User: What is the target, and what kind of site does it offer?

Advisor: It is the bacterial carboxylesterase NlhH, or possibly one domain of it. The site is built from helices and loops and mixes hydrophobic side chains with charged and polar ones. All structures and outcomes here are computed, with each effect judged from a predicted interface and nothing measured in a lab.

User: Here are the sequences.

Target: MAYRFDPELVPWIPMIGEVESDLSDIVAARVKVAELFASVETAPFPEGVTTRDVTVPGDPGVRVRVYTPRDATGGGVLYIHGGGFIIGNIEMGDGDAAAIADEIGAVVVSVDYRLAPENPFPAGLEDCYTALVWTAEHAAELGIDPARIAVAGESAGGGLSAALALLARDRGGPALCFQVLNIPELDDRLDTPSMRQFTDTPMWRTDRAEISWKYYLCGDSTVDGEDGRHYAAPARAEDLSGLPPAFVSTCEFDPLRDEGLSYAQRLLQAGVSTELHHYPGTFHGSSLVREAGVTKRMTSDLRGALKRALGGTP

Starting minibinder, 67 residues: MNVDEMTDEEVEELIKKDIDKLAERFFIDKEKLEEYAKILEESSPNVKEEYRKLANLFEILMRAYIM

In silico complex, binder last:
């Protein structure tokens, strides 16, 4: 093994490799995901967290799952799942969304956005925007202070979170008070040192990123009558001023590492308050190893930042 | 499930059952999964700790499969 993974992550890496989807055959990958979710028994949510599914009106309508904590404090989180823009679902995020609701006291709205390639960019981003507008318009009935709505996502969901912040700013849409960009996918150019180096890392690597962007960008990149490529790939955006304060995280052995680091630096240079965490010895998605000390630190850092941003006490 | 109140033999049966469940749900070659279960056994001070590691593996693989 060429990479110096954190010792607490090493024992899990071989089995992660056995279950990774083959994204080069999206039909087969989708079948496997559907079969997995048909067989999954969901863990119970924390006591007092309730959920309901709503079809948000739109063209098309957008399904969301609303997680309501027992002790809501007025914060709201729009949660955007990962999966390379091409796979994944709301159920993938149930655990994280429910934990956020319980620990922070935020109402969480998880978005079931349309996936590429059937619905290439900008379809999924527009669904996230539809959900954001709905959340802001219904904030009172949801128990959300409309001044305290954050967006959060991991991987492709982190990319969509950054993209949503750009889109909301540029459209004059509902204000976001915070963006959580957890190991985000931001740059379709695939030319960073980490992207060139990490062709054999667990979970995510260069060839999977190539497939992800190929499918996501297979349609027309026009948004609001203009070239919208920077809403697909936020790293391409020239002007990051006026965006919400951010939390950005990166993993050492992750092809997405350098684009996340660069985006955080560019946010700071644009005057956007940014908390940046880089975790040595980690790989894309290694926070699934809950027993690892580094994972506990990553989770605590992210949830602490989000709690502070939504007006909670850390 | 409170494995602390079970005999080692009862916990060993849970491990075999969970290996079968993992292989089925994740479409893993059962023989490969059994190799990794042996690694967990050898790195565990007792069969109850082995079971906890296997249960944790199940959770990790559930979430990793989608990414």
């Amino acid at each position: 093994m060429a990479y110096r993974f954190d010792p607490e992550l090493v024992p899990w890496i071989p089995m992660i490799g056995e279950v990774e989807s083959d994204l080069s055959d999206i039909v087969a990958a989708r079948v496997k995901v559907a079969e997995l979710f048909a067989s999954v028994e969901t863990a119970p949510f924390p006591e007092g967290v309730t959920t309901r599914d709503v079809t948000v009106p739109g063209d098309p309508g957008v399904r969301v799952r609303v997680y309501t904590p027992r002790d809501a404090t007025g914060g709201g989180v729009l949660y955007i799942h990962g999966g390379g823009f091409i796979i994944g679902n709301i159920e993938m995020g149930d655990g994280d969304a429910a934990a956020i609701a319980d620990e922070i006291g935020a109402v969480v709205v998880s978005v079931d956005y349309r996936l590429a390639p059937e619905n290439p960019f900008p379809a999924g981003l527009e669904d996230c925007y539809t959900a954001l507008v709905w959340t802001a318009e219904h904030a009172a009935e949801l128990g959300i202070d409309p001044a305290r709505i954050a967006v959060a996502g991991e991987s492709a969901g982190g990319g969509l979170s950054a993209a949503l912040a750009l889109l909301a700013r540029d459209r004059g849409g509902p204000a976001l008070c915070f963006q959580v960009l957890n190991i985000p996918e931001l740059d379709d150019r695939l030319d960073t040192p980490s992207m060139r180096q990490f062709t054999d890392t667990p979970m995510w690597r260069t060839d999977r990123a190539e497939i992800s962007w190929k499918y996501y960008l297979c349609g027309d990149s026009t948004v609001d009558g203009e070239d919208g490529r920077h809403y697909a790939a936020p790293a391409r955006a020239e002007d990051l001023s006026g965006l919400p304060p951010a939390f950005v995280s990166t993993c050492e052995f992750d092809p997405l590492r350098d684009e996340g680091l660069s985006y955080a630096q560019r946010l700071l240079q644009a005057g956007v308050s940014t908390e940046l965490h880089h975790y040595p010895g980690t790989f894309h998605g290694s926070s699934l190893v809950r027993e690892a000390g580094v994972t506990k630190r990553m989770t605590s850092d992210l949830r602490g930042a989000l709690k502070r941003a939504l007006g909670g006490t850390p | 499930m409170n494995v602390d109140e079970m005999t080692d033999e009862e916990v060993e049966e849970l491990i075999k059952k969970d290996i079968d469940k993992l292989a089925e749900r994740f479409f893993i070659d059962k023989e490969k999964l059994e190799e990794y279960a042996k690694i967990l056994e050898e790195s565990s001070p007792n069969v109850k700790e082995e079971y906890r590691k296997l249960a944790n593996l199940f959770e990790i693989l559930m979430r990793a499969y989608i990414m």

What does the binder swap R63->W do?

Advisor: R63 is in helix 3 and has no contacts to describe, since the starting design cannot be placed reliably on the target. The variant is a far better predicted binder and becomes the current lead. W63 rests against target G82, M92 and L288. This largely nonpolar patch may welcome the ring, the removal of a charge, or both.

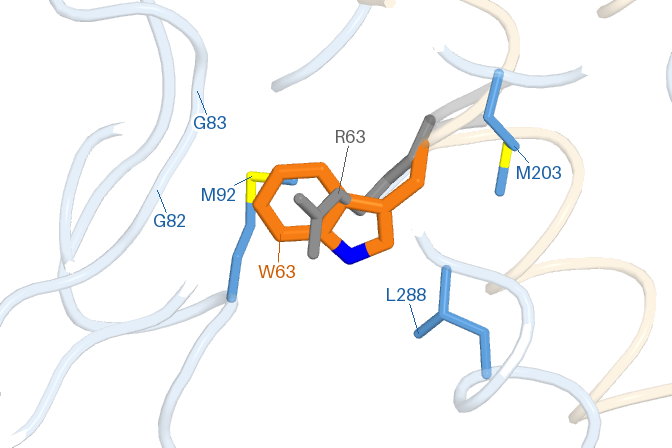
R63->W near target G82, M92 and L288, with the old binder laid onto the new pose, the old side chain gray, the new one orange and target residues blue. Dashes in these pictures mark polar contacts in a single prediction; the text follows the consensus of the predictions, so the two can differ.

User: What about R25->M with W63->E?

Advisor: R25, in helix 1, touches target L36 and makes a backbone hydrogen bond to target K32, while W63 occupies the nonpolar patch. Predicted affinity falls. M25 keeps both contacts, but E63 retains only target L288, and binder M62 and I66 lose target M92 and I87, respectively. A carboxylate in oily surroundings is the likelier cause, though the swaps are not separated.

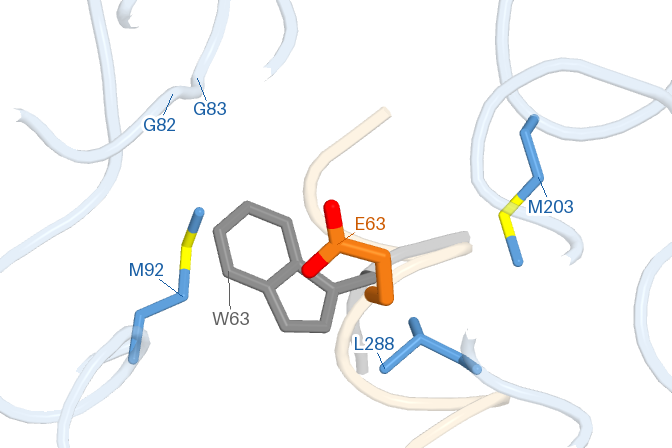
W63->E beside target G82, M92 and L288.

User: And R25->N with F58->H?

Advisor: R25 meets target K32 and L36, and F58, in helix 3, leans on target V40. This variant is predicted to bind better, so both swaps carry forward. The new residues keep those contacts, and each adds a hydrogen bond to target S39. Polar groups probably suit that serine, but neither swap can take the credit alone.

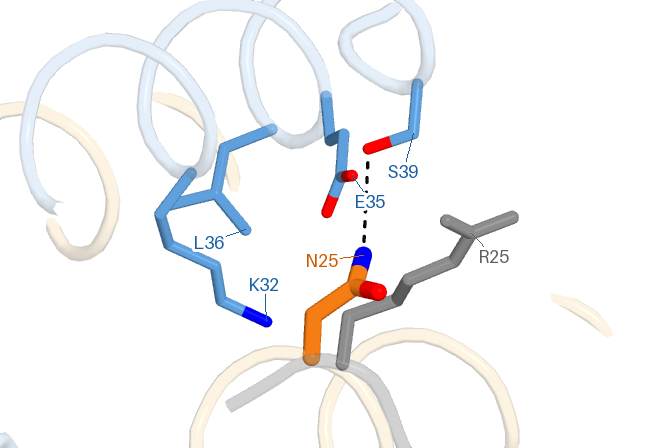
R25->N with target K32, L36 and S39.

User: What happens with W63->G?

Advisor: In the current lead, W63 lies against target M92 and L288. Predicted affinity is about unchanged, and W63 stays. Glycine only grazes target M203 and L288, while binder A64, I66 and M67 pick up contacts. The ring is therefore dispensable here, which suggests that the earlier gain owed much to removing arginine.

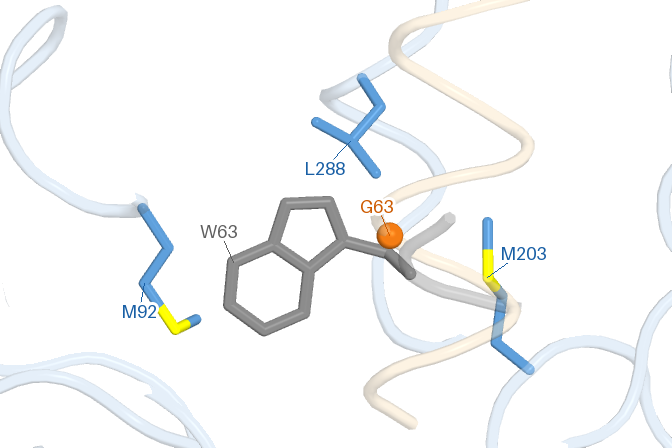
W63->G among target M92, M203 and L288.

User: How does L61->A fare?

Advisor: L61, in helix 3, nestles among target M15, I16 and V19. The variant is a poorer predicted binder. Alanine just brushes target V19, and binder Y36 loses its hold on target P11. A methyl group seems too short to cover this hydrophobic patch.

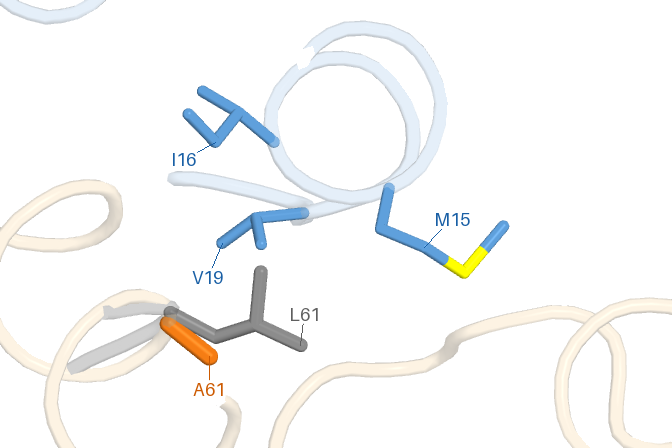
L61->A facing target M15, I16 and V19.

User: What of I28->M with M62->Y?

Advisor: I28, in a loop, touches target E18, and M62, in helix 3, contacts target L36, F37 and M92. The pair is inferior by the score. M28 keeps its partner, and Y62 adds target V33 and V40. The contacts do not explain the loss, although a bulky ring might crowd the helix against the target.

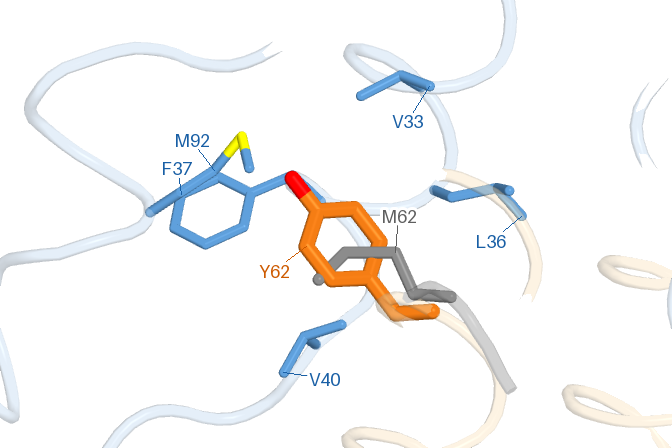
M62->Y amid target V33, L36, F37, V40 and M92.

User: And N25->K with N56->Q?

Advisor: N25 contacts target K32, L36 and S39. N56, in helix 3, touches target W12 and R290 and hydrogen-bonds to the target backbone at L288 and R290. This variant is expected to be a weaker binder. K25 loses the bond to target S39, Q56 loses the one to target L288, and binder K53 no longer pairs with target E291. Both longer side chains may overshoot partners that asparagine reaches neatly.

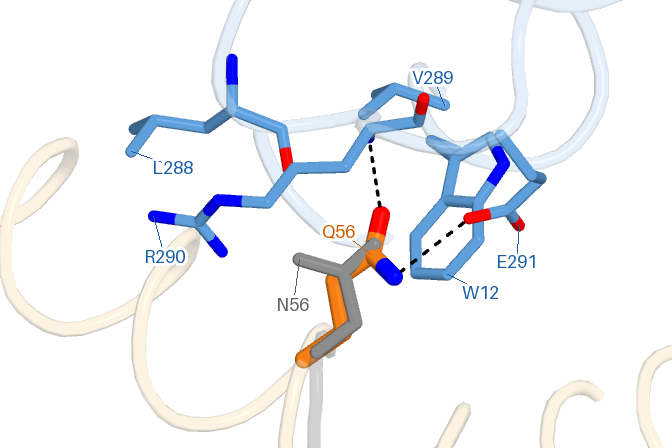
N56->Q near target W12, L288, V289 and R290.

User: What does M62->A do?

Advisor: M62 reaches target L36, F37 and M92. Predicted affinity rises, making this the current lead. A62 touches only target F37, but binder W63 and I66 now reach that ring too. A small side chain plausibly lets its neighbors settle closer, which also fits the tyrosine result.

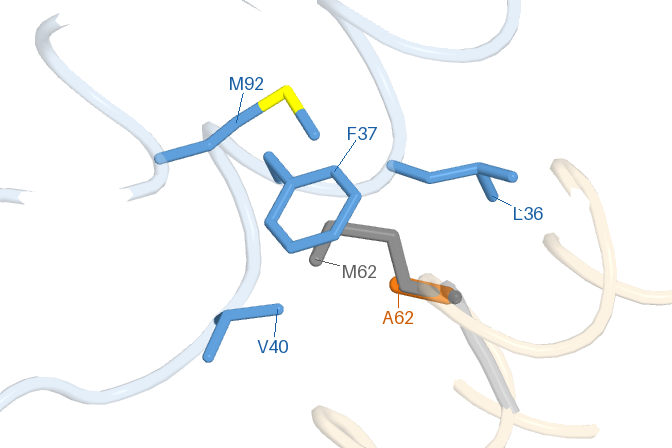
M62->A beside target L36, F37 and M92.

User: How about M1->R with I28->Y?

Advisor: M1, at the binder's N-terminus, makes a backbone hydrogen bond to target E41, and I28 rests on target E18. The variant is level by the score, so neither swap is kept. R1 forms a salt bridge with target E41 and a backbone bond with target T42, while Y28 finds no lasting partner. A gain and a loss may cancel, or both may matter little.

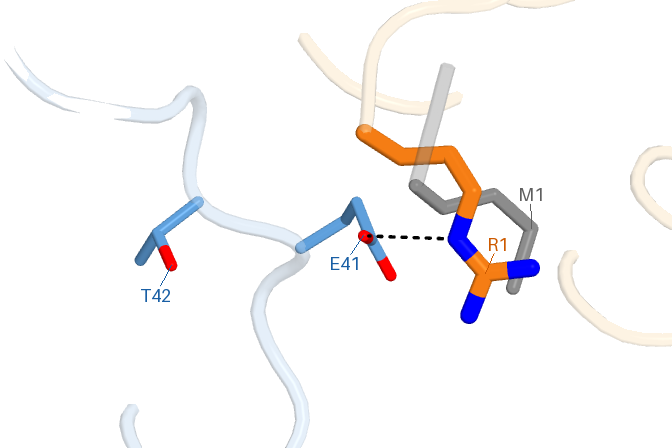
M1->R next to target E41 and T42.

User: What comes of F26->D with E59->V?

Advisor: F26, in helix 1, covers target V19 and L36. E59, in helix 3, touches target V40 and forms a salt bridge with target R290. The variant is predicted to bind far worse. D26 merely skims target K32, V59 meets target F37 instead, and binder N25 and I28 lose contacts. Putting a charge on a hydrophobic patch and removing a charge pair could each be costly.

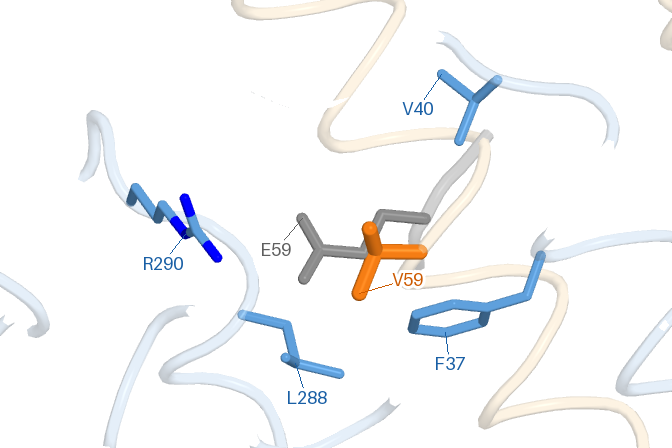
E59->V with target F37, V40 and R290.

User: And L40->F with N56->Q?

Advisor: L40, in helix 2, sits against target W12 and M15, while N56 bonds to the target backbone at L288 and R290. Predicted affinity falls. F40 loses target M15, and Q56 again misses target L288. The repeat suggests that asparagine has the length this loop needs, although glutamine has appeared only alongside other swaps.

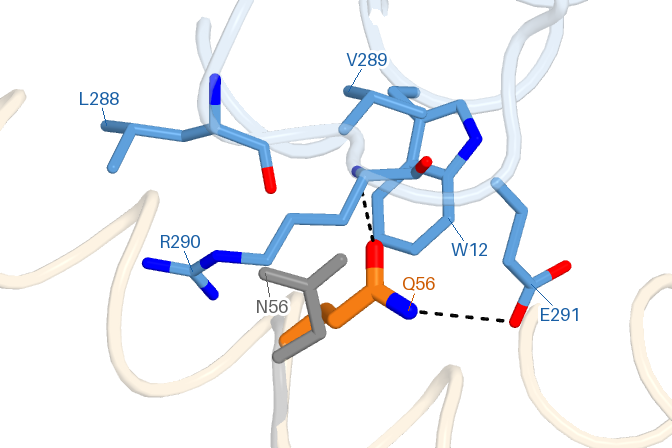
N56->Q alongside target W12, L288 and R290.

User: What about D18->K with I28->T?

Advisor: D18, in helix 1, has no consistent target contact, and I28 touches target E18. The variant is superior by the score and becomes the current lead. K18 forms a salt bridge with target E41 and a hydrogen bond to the backbone of target S39. T28 lets go of target E18, which binder F27 now touches, and binder N25 and H58 lose their bonds to target S39. Trading an acid for a base near a target glutamate is the likely benefit, though T28 may contribute.

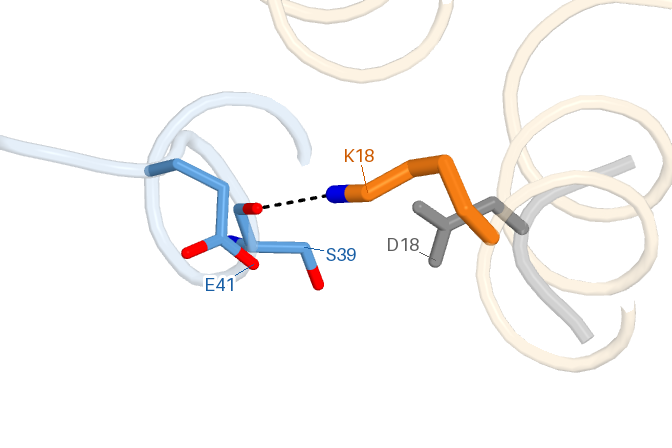
D18->K near target S39 and E41.

User: How does M67->Y compare?

Advisor: M67, the binder's C-terminal residue, lies on target M203 and W204, with a backbone hydrogen bond to target R208. The variant is predicted to bind about equally well, and M67 stays. Tyrosine preserves these contacts and adds target H284. Either large side chain seems able to cover this surface.

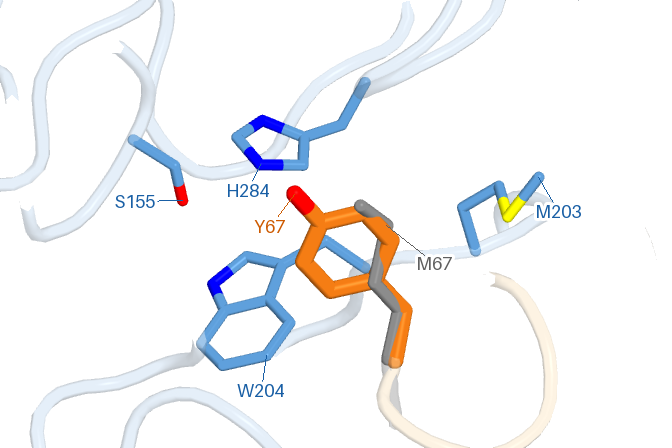
M67->Y among target M203, W204 and H284.

User: What happens with F27->N and Y36->K?

Advisor: F27, in a loop, touches target E18. Y36, in helix 2, lies across target P14, M15 and E18 and hydrogen-bonds to that glutamate. The result is a far poorer predicted binder. N27 has no stable contact, and K36 keeps only target M15, forming no salt bridge. The aromatic rings probably supply broad coverage of this target helix, but their separate shares are unknown.

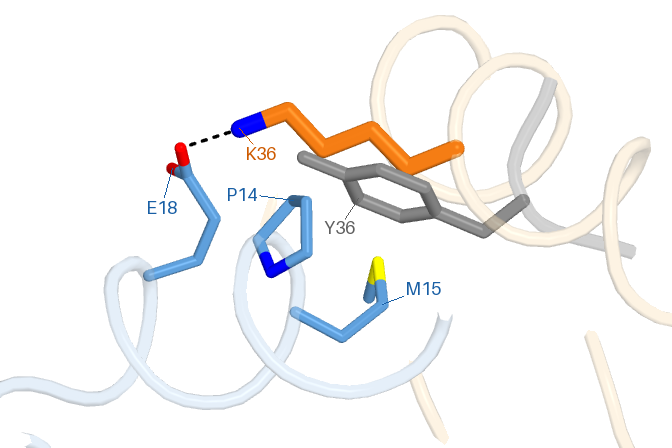
Y36->K facing target P14, M15 and E18.

User: And K18->R?

Advisor: K18 engages target E41 and the backbone of target S39. Predicted affinity holds roughly steady, so K18 remains. Arginine makes the same salt bridge and hydrogen bond, suggesting that a long, positive side chain matters more than its exact shape.

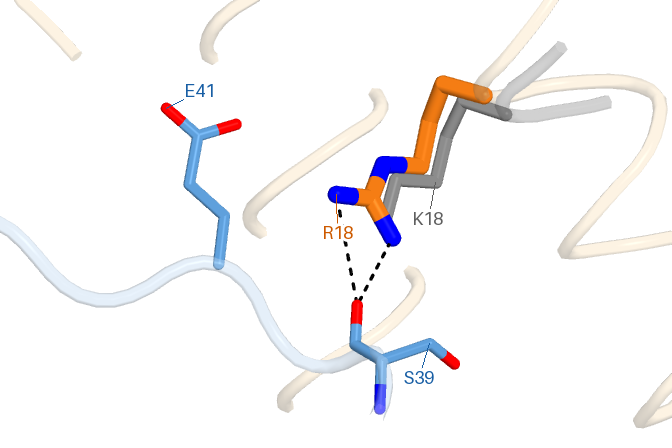
K18->R beside target S39 and E41.

User: What about F26->M with A62->S?

Advisor: In the current lead, F26 touches target L36, and A62 touches target L36 and F37. The variant is expected to be a weaker binder. M26 keeps its contact, S62 keeps only target F37, and the salt bridge from binder K18 to target E41 disappears. A hydroxyl may be unwelcome in this nonpolar spot, or flexible methionine may brace helix 1 less well than a ring.

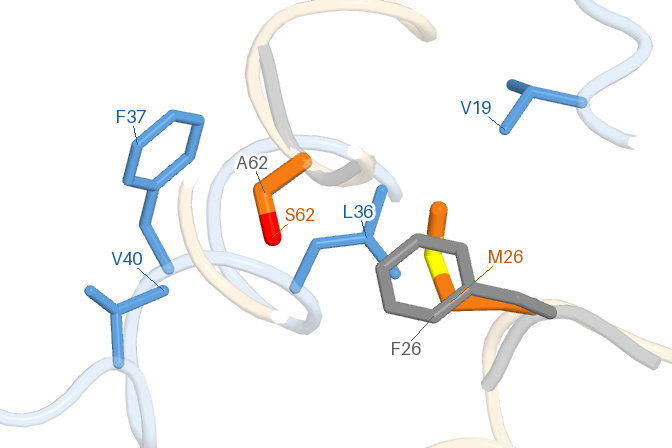
A62->S and F26->M with target V19, L36, F37 and V40.

User: What does A64->I do?

Advisor: A64, in helix 3, fits against target V19 and M203. The variant is predicted to bind worse. Isoleucine keeps both and adds target I16, but binder K18 and K21 lose contacts with target S39, and binder Y51 stops resting on target E41. The branched side chain may wedge the binder into a shifted position.

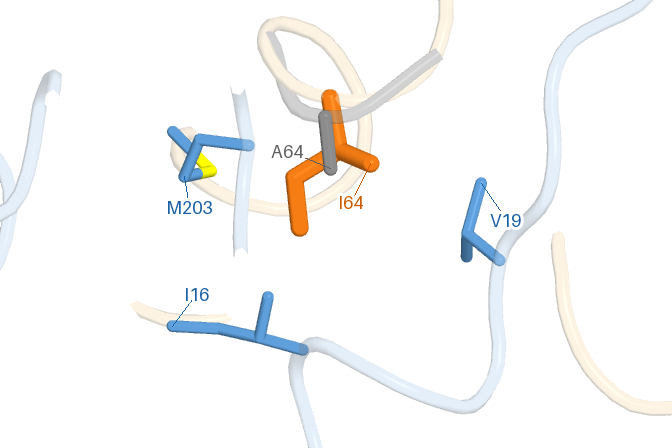
A64->I near target I16, V19 and M203.

User: Which design ranks highest overall?

Advisor: It is the one carrying D18->K, R25->N, I28->T, F58->H, M62->A and R63->W. It is a far better predicted binder than the start, and its interface is modelled with confidence.

Its sequence: MNVDEMTDEEVEELIKKKIDKLAENFFTDKEKLEEYAKILEESSPNVKEEYRKLANLHEILAWAYIM

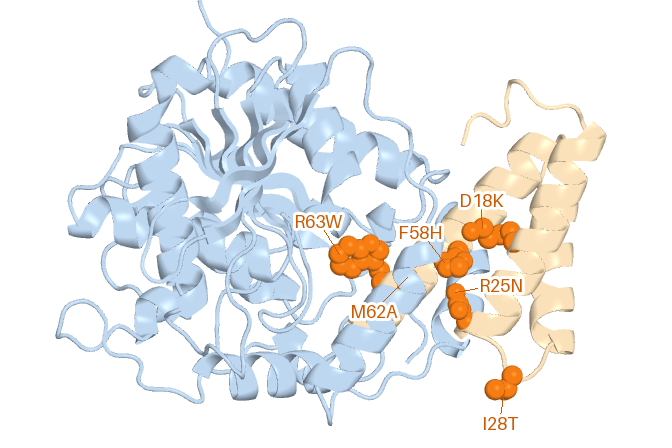
The whole final complex, with the target pale blue, the binder pale orange and side chains that differ from the start as orange spheres.

User: So what does this target want from a binder?

Advisor: The predictions favor a hydrophobic face on helix 3, where binder I60, L61, Y65 and I66 cover target residues including I16, V19, V33 and F37. Of those four binder positions, only 61 is varied, and leucine outranks alanine. Binder positions 62 and 64 do best with alanine, 63 with an uncharged residue, and 67 accepts methionine or tyrosine.

Around that core, the predictions favor a positive residue at binder position 18 for target E41, asparagine at 56 for the target backbone, and glutamate at 59 for target R290. They also favor polar N25 and H58, aliphatic L40, and aromatic F26, F27 and Y36 on the binder. Most of these outer preferences rest on paired swaps and are less certain.

The predictions argue against a charge at binder position 63, bulk at 62 or 64, lengthening 56, and trading the flanking rings for polar side chains. Extra contacts from a larger residue are not enough by themselves to raise predicted affinity.